The binding site on this GIY-YIG nuclease family protein from Lactococcus posed a problem of mixed chemistry: a small hydrophobic patch lay among charged, mostly acidic side chains. A binder had to cover the nonpolar surface while accommodating the charges around it. Variants of a 94-residue minibinder were ranked against this site, each made from and compared with the best design so far, termed the current lead. All structures and binding effects were predicted rather than measured, and experiments might show otherwise.

Target sequence: MIDKKEAKSAYKLSKKVGAVVAYKNLETNERYIDIAPDLAGVKNRFEFAKKTGIGLPYAIEKAAKTADFELEVLEELEKDELQTIKEFKDDLKTLKEIWLEKL

Starting binder sequence: MSEEERREFAEAREAARFQIRLLLRMAAPLDGEGRRLIAAAIDILKAGVEGKDVEFVREFNAWLERQLEKRPLGEIDPKATYDFLLGLYRRRNQ

In the starting model, binder helix 1 faced target Leu77 and Glu78 on a strand, Asp80 in a loop, and Asp91, Thr94 and Leu95 on a helix. Binder helix 2 met Ile98, Glu101 and Lys102 farther along the target helix, as well as Glu75 on the strand.

## Trial 1: L24W

Binder Leu24, in helix 1, rested against target Leu77, Thr94 and Leu95. With L24W, the binder was predicted to bind less tightly than the starting design. The variant could not be placed reliably on the target, perhaps because the indole ring was too large for the space that leucine had filled.

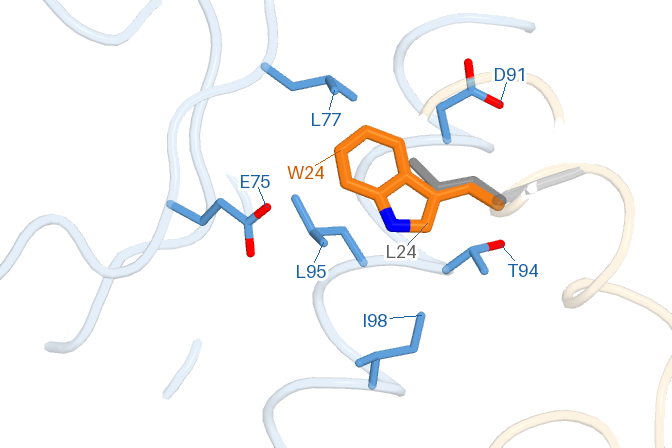
L24W overlaid on the earlier pose near target Leu77, Thr94 and Leu95, with the old side chain gray, the new one orange and target residues blue. These views use one predicted model apiece and draw its polar contacts as dashes; the discussion ignores those that don't recur across predictions.

## Trial 2: L24N

The same leucine, with its contacts to target Leu77, Thr94 and Leu95, was exchanged for asparagine. Applied to this binder, L24N was predicted to be detrimental to binding. No dependable binding geometry emerged. A short polar amide would probably be a poor partner for the target's leucines.

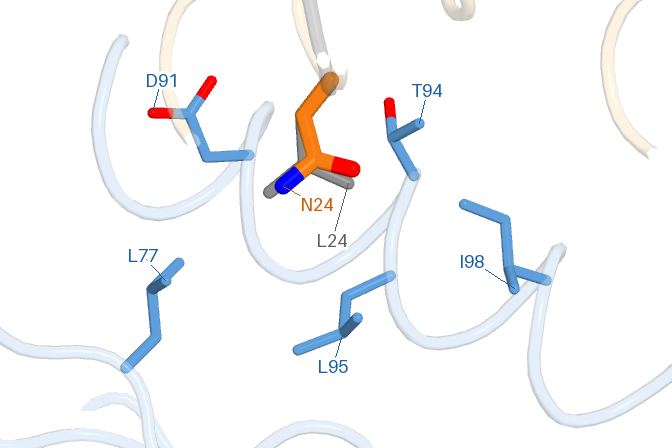
L24N overlaid on the earlier pose, with target Leu77, Thr94 and Leu95.

## Trial 3: K46I

Binder Lys46, in helix 2, formed a salt bridge with target Glu75. In the K46I variant, predicted recognition of the target was poorer. The modelled complex was uncertain, but isoleucine cannot pair with a carboxylate, making loss of the bridge a plausible cause.

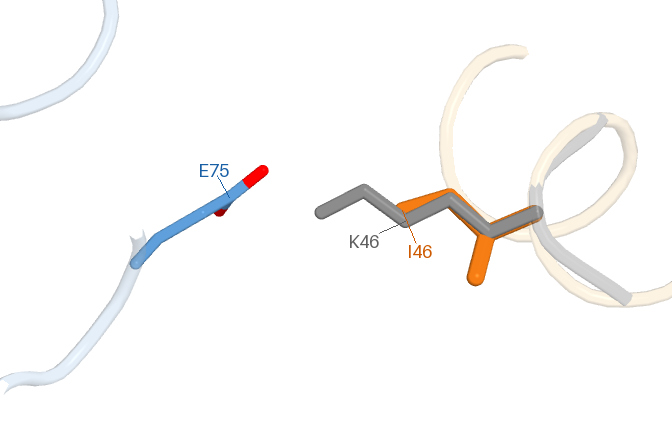
K46I overlaid on the earlier pose beside target Glu75.

## Trial 4: K46Y

Tyrosine next replaced the binder lysine that paired with target Glu75. The K46Y variant seemed, in the model, to bind less strongly than the current lead. Its contacts could not be assigned with confidence. A tyrosine hydroxyl can donate a hydrogen bond, but presumably could not substitute for a positive charge.

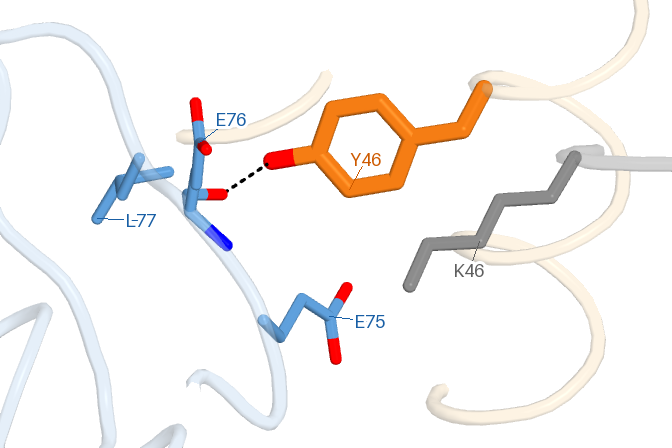
K46Y with target Glu75, Glu76 and Leu77.

## Trial 5: A39L

Binder Ala39, in helix 2, lay against target Ile98. With A39L, the modelled binder appeared to hold the target less tightly. No reliable arrangement was obtained. Leucine offers more nonpolar surface, but the helices may have approached too closely here to admit it.

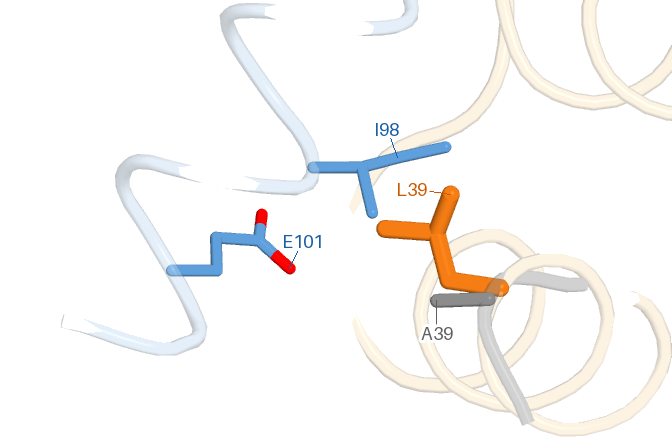
A39L overlaid on the earlier pose near target Ile98 and Glu101.

## Trial 6: R35N

Binder Arg35, in helix 2, made a salt bridge with target Glu101. R35N was predicted to be detrimental to binding. The variant's position on the target was unresolved. Asparagine is neutral and much shorter, so it probably lacked both the charge and the reach for this acidic edge.

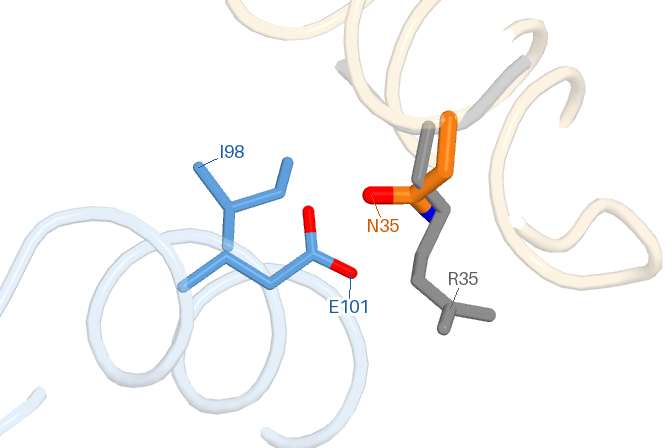
R35N overlaid on the earlier pose near target Ile98 and Glu101.

## Trial 7: R25M

Binder Arg25, in helix 1, was paired with target Asp91. In the R25M variant, computed recognition of the target was poorer, and the complex was ill defined. Methionine retains a long, flexible side chain, which suggested that the missing charged group mattered.

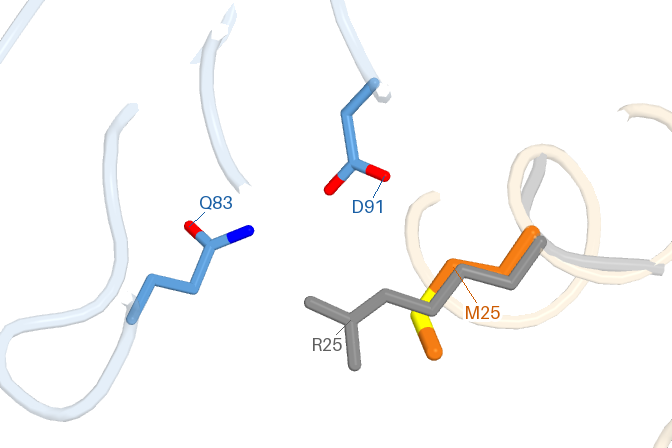
R25M overlaid on the earlier pose near target Gln83 and Asp91.

## Trial 8: L24Q

Glutamine was placed where binder Leu24 met target Leu77, Thr94 and Leu95. The L24Q variant was predicted to bind less strongly than the current lead. It gave no trustworthy placement. Although longer than asparagine, glutamine likely posed the same difficulty of burying an amide against a largely nonpolar surface.

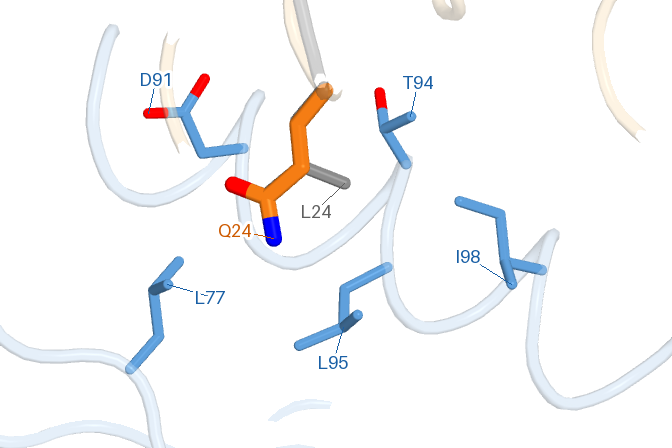
L24Q overlaid on the earlier pose, with target Leu77, Thr94 and Leu95.

## Trial 9: K46A

Binder Lys46, the partner of target Glu75, was shortened to alanine. With K46A, the binder appeared in the prediction to bind less tightly. Its orientation was uncertain. Small, branched and aromatic replacements had all ranked lower, pointing to the lost charge more than to crowding.

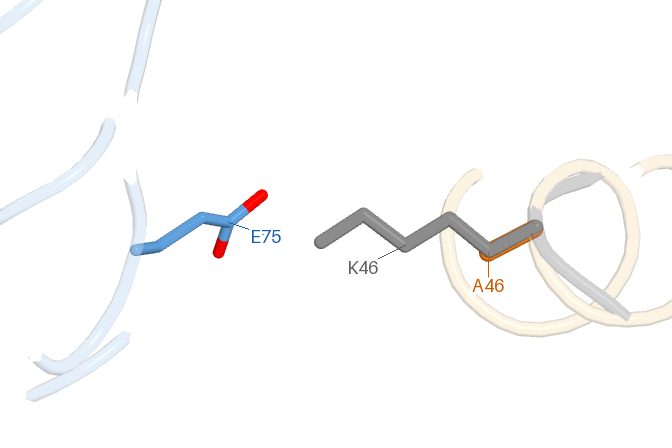
K46A overlaid on the earlier pose beside target Glu75.

## Trial 10: R35G

This mutation removed the side chain of binder Arg35, which had bridged to target Glu101. Applied to this binder, R35G was predicted to impair binding. No clear binding mode resulted. As with asparagine, loss of the charged side chain was a likely cause, and glycine may also have loosened helix 2.

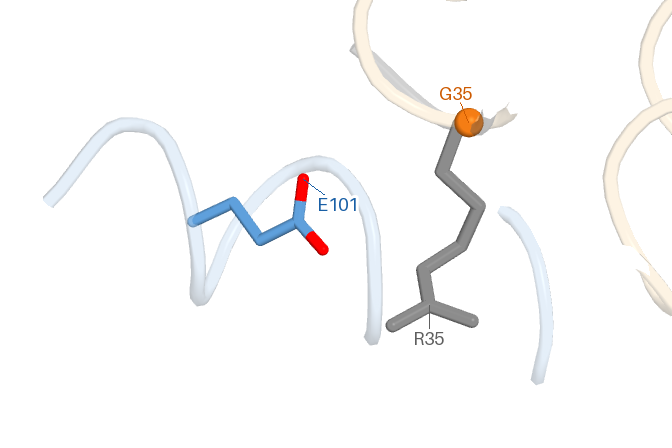
R35G overlaid on the earlier pose beside target Glu101.

## Trial 11: L24P

Proline replaced binder Leu24 at its contact with target Leu77, Thr94 and Leu95. In the L24P variant, modelled recognition was poorer. The interface could not be defined. Proline lacks both leucine's reach and a backbone amide hydrogen, so it may have uncovered the patch and distorted helix 1.

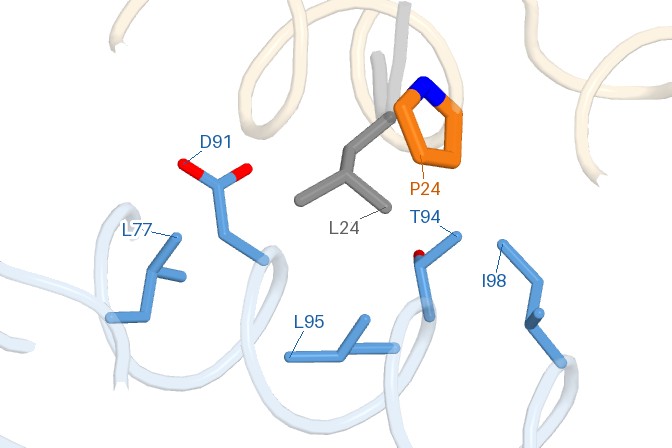
L24P overlaid on the earlier pose, with target Leu77, Thr94 and Leu95.

## Trial 12: R17E

Binder Arg17, in helix 1, lay against target Glu78 and formed a salt bridge with it. The R17E variant seemed, by prediction, to bind more strongly than the current lead, and the mutation was carried forward.

Glu17 still touched target Glu78, bringing like charges together. However, binder Arg13 now formed a salt bridge with Glu78, and binder Arg35 gained contact with target Ile98. The local repulsion could not explain the improvement; removing Arg17 may instead have allowed a better arrangement of other side chains.

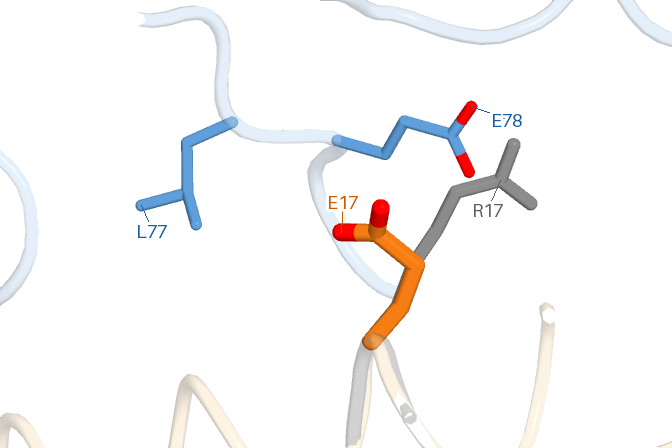
R17E near target Leu77 and Glu78, with the old binder overlaid on the new pose.

## Trial 13: F18K

Binder Phe18, in helix 1, had no persistent contact with the target. With F18K, the binder was predicted to bind far more tightly, and R17E+F18K became the current lead.

Lys18 made no persistent contact either. The only addition was a like-charge approach between binder Asp43 and target Glu75, so the contacts did not explain the gain. A more positive binder facing an acidic site, or the removal of an exposed aromatic ring, may have contributed.

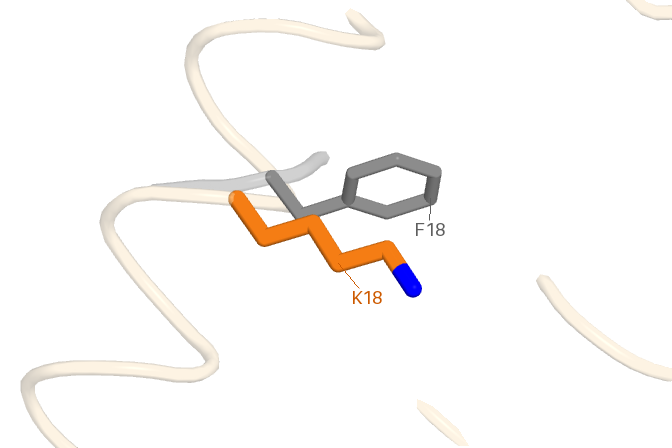
F18K, with no target residue close enough to be drawn.

## Trial 14: E3D

Binder Glu3, near the start of helix 1, did not engage the target consistently. E3D was predicted to be about neutral for binding and was not retained. Asp3 also lacked a lasting contact, and binder Asp43 no longer lay close to target Glu75. Conserving the charge outside the interface probably changed little.

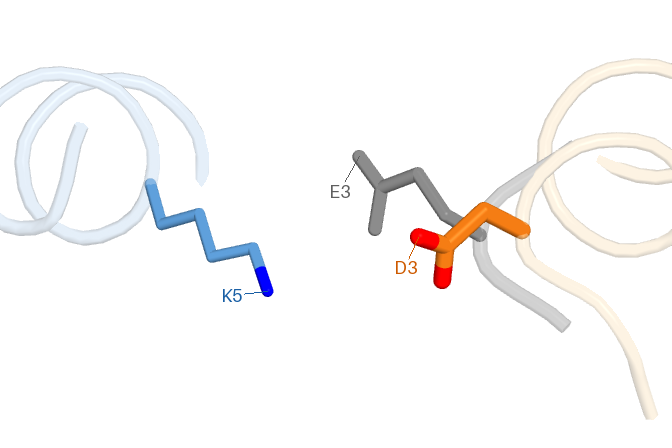
E3D with target Lys5.

## Trial 15: E17L

Binder Glu17 sat against target Glu78 despite their shared charge. In the E17L variant, predicted recognition was essentially intact, and the current lead kept Glu17.

Leu17 only grazed target Glu78. Binder Glu14 came near that same carboxylate, while the approach of binder Asp43 to target Glu75 was lost. The similar ranking of leucine and glutamate suggested that the earlier gain owed more to removing arginine than to adding an acid.

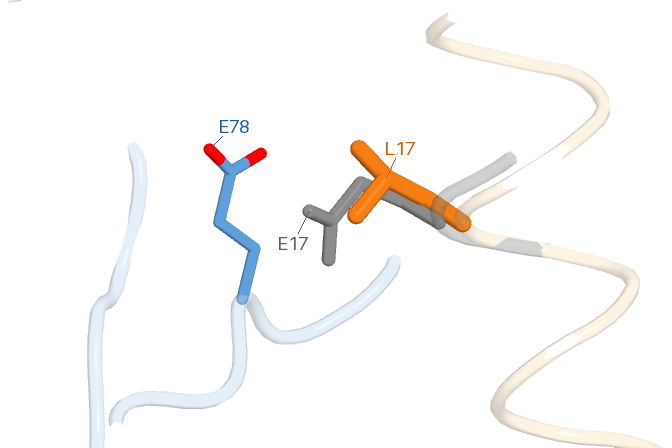
E17L beside target Glu78.

## Trial 16: I20Y

Binder Ile20, in helix 1, made only marginal contact with target Leu77. The I20Y variant seemed, in the model, to bind far less strongly than the current lead.

Tyr20 rested on target Leu77 and hydrogen-bonded to Glu75. Elsewhere, binder Glu17 and Arg35 lost their packing against target Glu78 and Ile98, respectively, and binder Asp43 was no longer near Glu75. The rigid ring may have made its local contacts at the cost of shifting the wider interface.

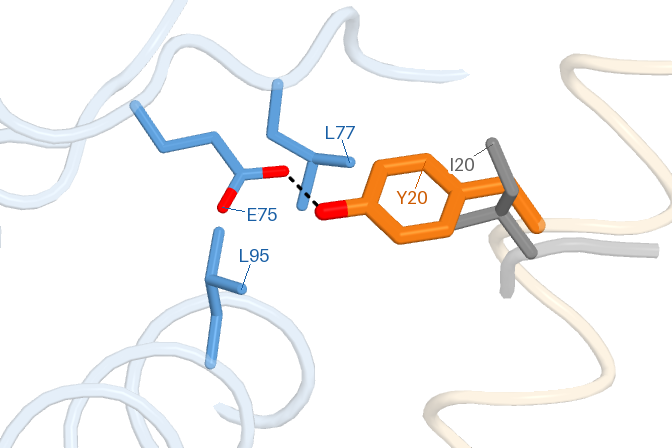
I20Y with target Glu75, Leu77 and Leu95.

## Trial 17: L24M

In the current lead, binder Leu24 contacted target Leu77, Asp91, Thr94 and Leu95. With L24M, the binder was predicted to bind far less tightly. No well-supported complex remained. Because methionine is nonpolar and similar in size, the result suggested that leucine's branched shape mattered as well as its hydrophobicity.

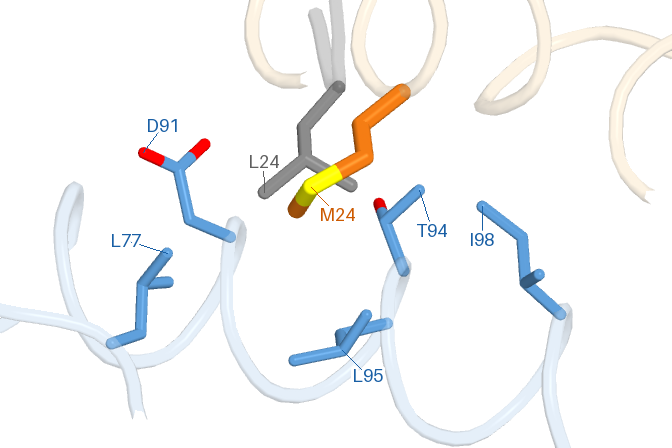
L24M with target Leu77, Asp91, Thr94 and Leu95.

## Trial 18: I20K

Lysine replaced binder Ile20, which had only brushed target Leu77. Applied to this binder, I20K was predicted to be beneficial for binding, and it was carried forward.

Lys20 lay along target Glu75 and Leu77, formed a salt bridge with Glu75 and hydrogen-bonded to the backbone of Glu76. The like-charge approach of binder Asp43 to Glu75 disappeared, although that had also happened in variants that did not improve. Unlike tyrosine, flexible lysine apparently supplied packing and a complementary charge without disturbing favorable contacts elsewhere.

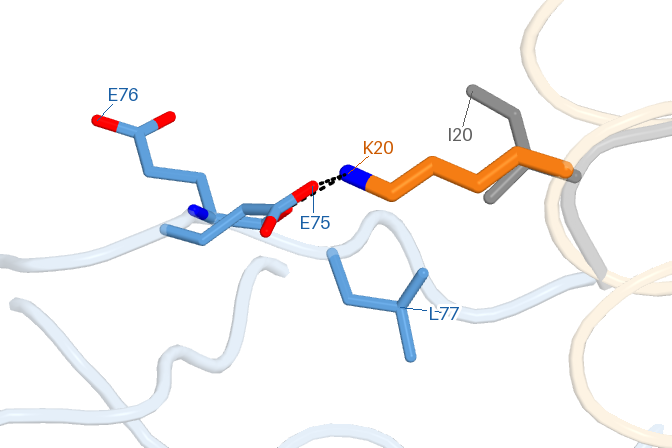
I20K with target Glu75, Glu76 and Leu77.

## Trial 19: L24F

Phenylalanine was introduced where binder Leu24 touched target Leu77, Thr94 and Leu95. In the L24F variant, predicted recognition was far poorer. The binder could not be positioned with confidence. A broad, flat ring probably fitted this patch badly, consistent with a preference for leucine's size and shape.

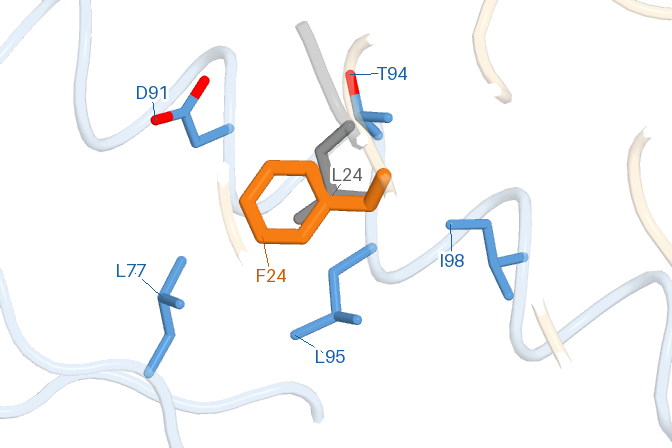
L24F with target Leu77, Thr94 and Leu95.

## The resulting design and the target's preferences

The best design overall was R17E+F18K+I20K, which was predicted to bind far better than the start and had a confidently modelled interface.

Final binder sequence: MSEEERREFAEAREAAEKQKRLLLRMAAPLDGEGRRLIAAAIDILKAGVEGKDVEFVREFNAWLERQLEKRPLGEIDPKATYDFLLGLYRRRNQ

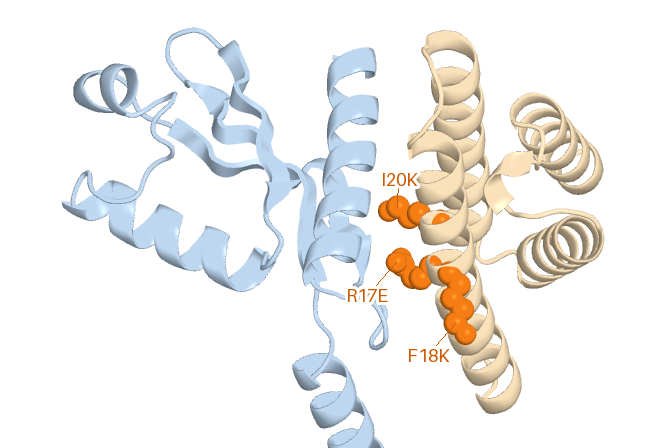
The whole final complex, with the target pale blue, the binder pale orange and the side chains of R17E+F18K+I20K as orange spheres.

The predictions favored a closely fitted nonpolar center, with binder Leu24 against target Leu77, Thr94 and Leu95, and the small binder Ala39 against target Ile98. Around it, they favored long, positive side chains: binder Lys20 and Lys46 for target Glu75, Arg25 for target Asp91, and Arg35, which in the final model reached target Glu97 and Ile98. Further salt bridges, not tested by mutation, joined binder Arg13, Arg21, Arg36 and Asp43 to target Glu78, Asp80, Glu101 and Lys102, respectively.

Charge preferences depended on position. Lysine was strongly favored over phenylalanine at binder position 18 without a lasting contact, whereas at position 17 glutamate ranked above arginine and leucine served about as well as glutamate. The predictions argued against replacing binder Leu24, even with another hydrophobic residue, enlarging Ala39 to leucine, placing tyrosine at position 20, or removing the positive charge at positions 25, 35 or 46.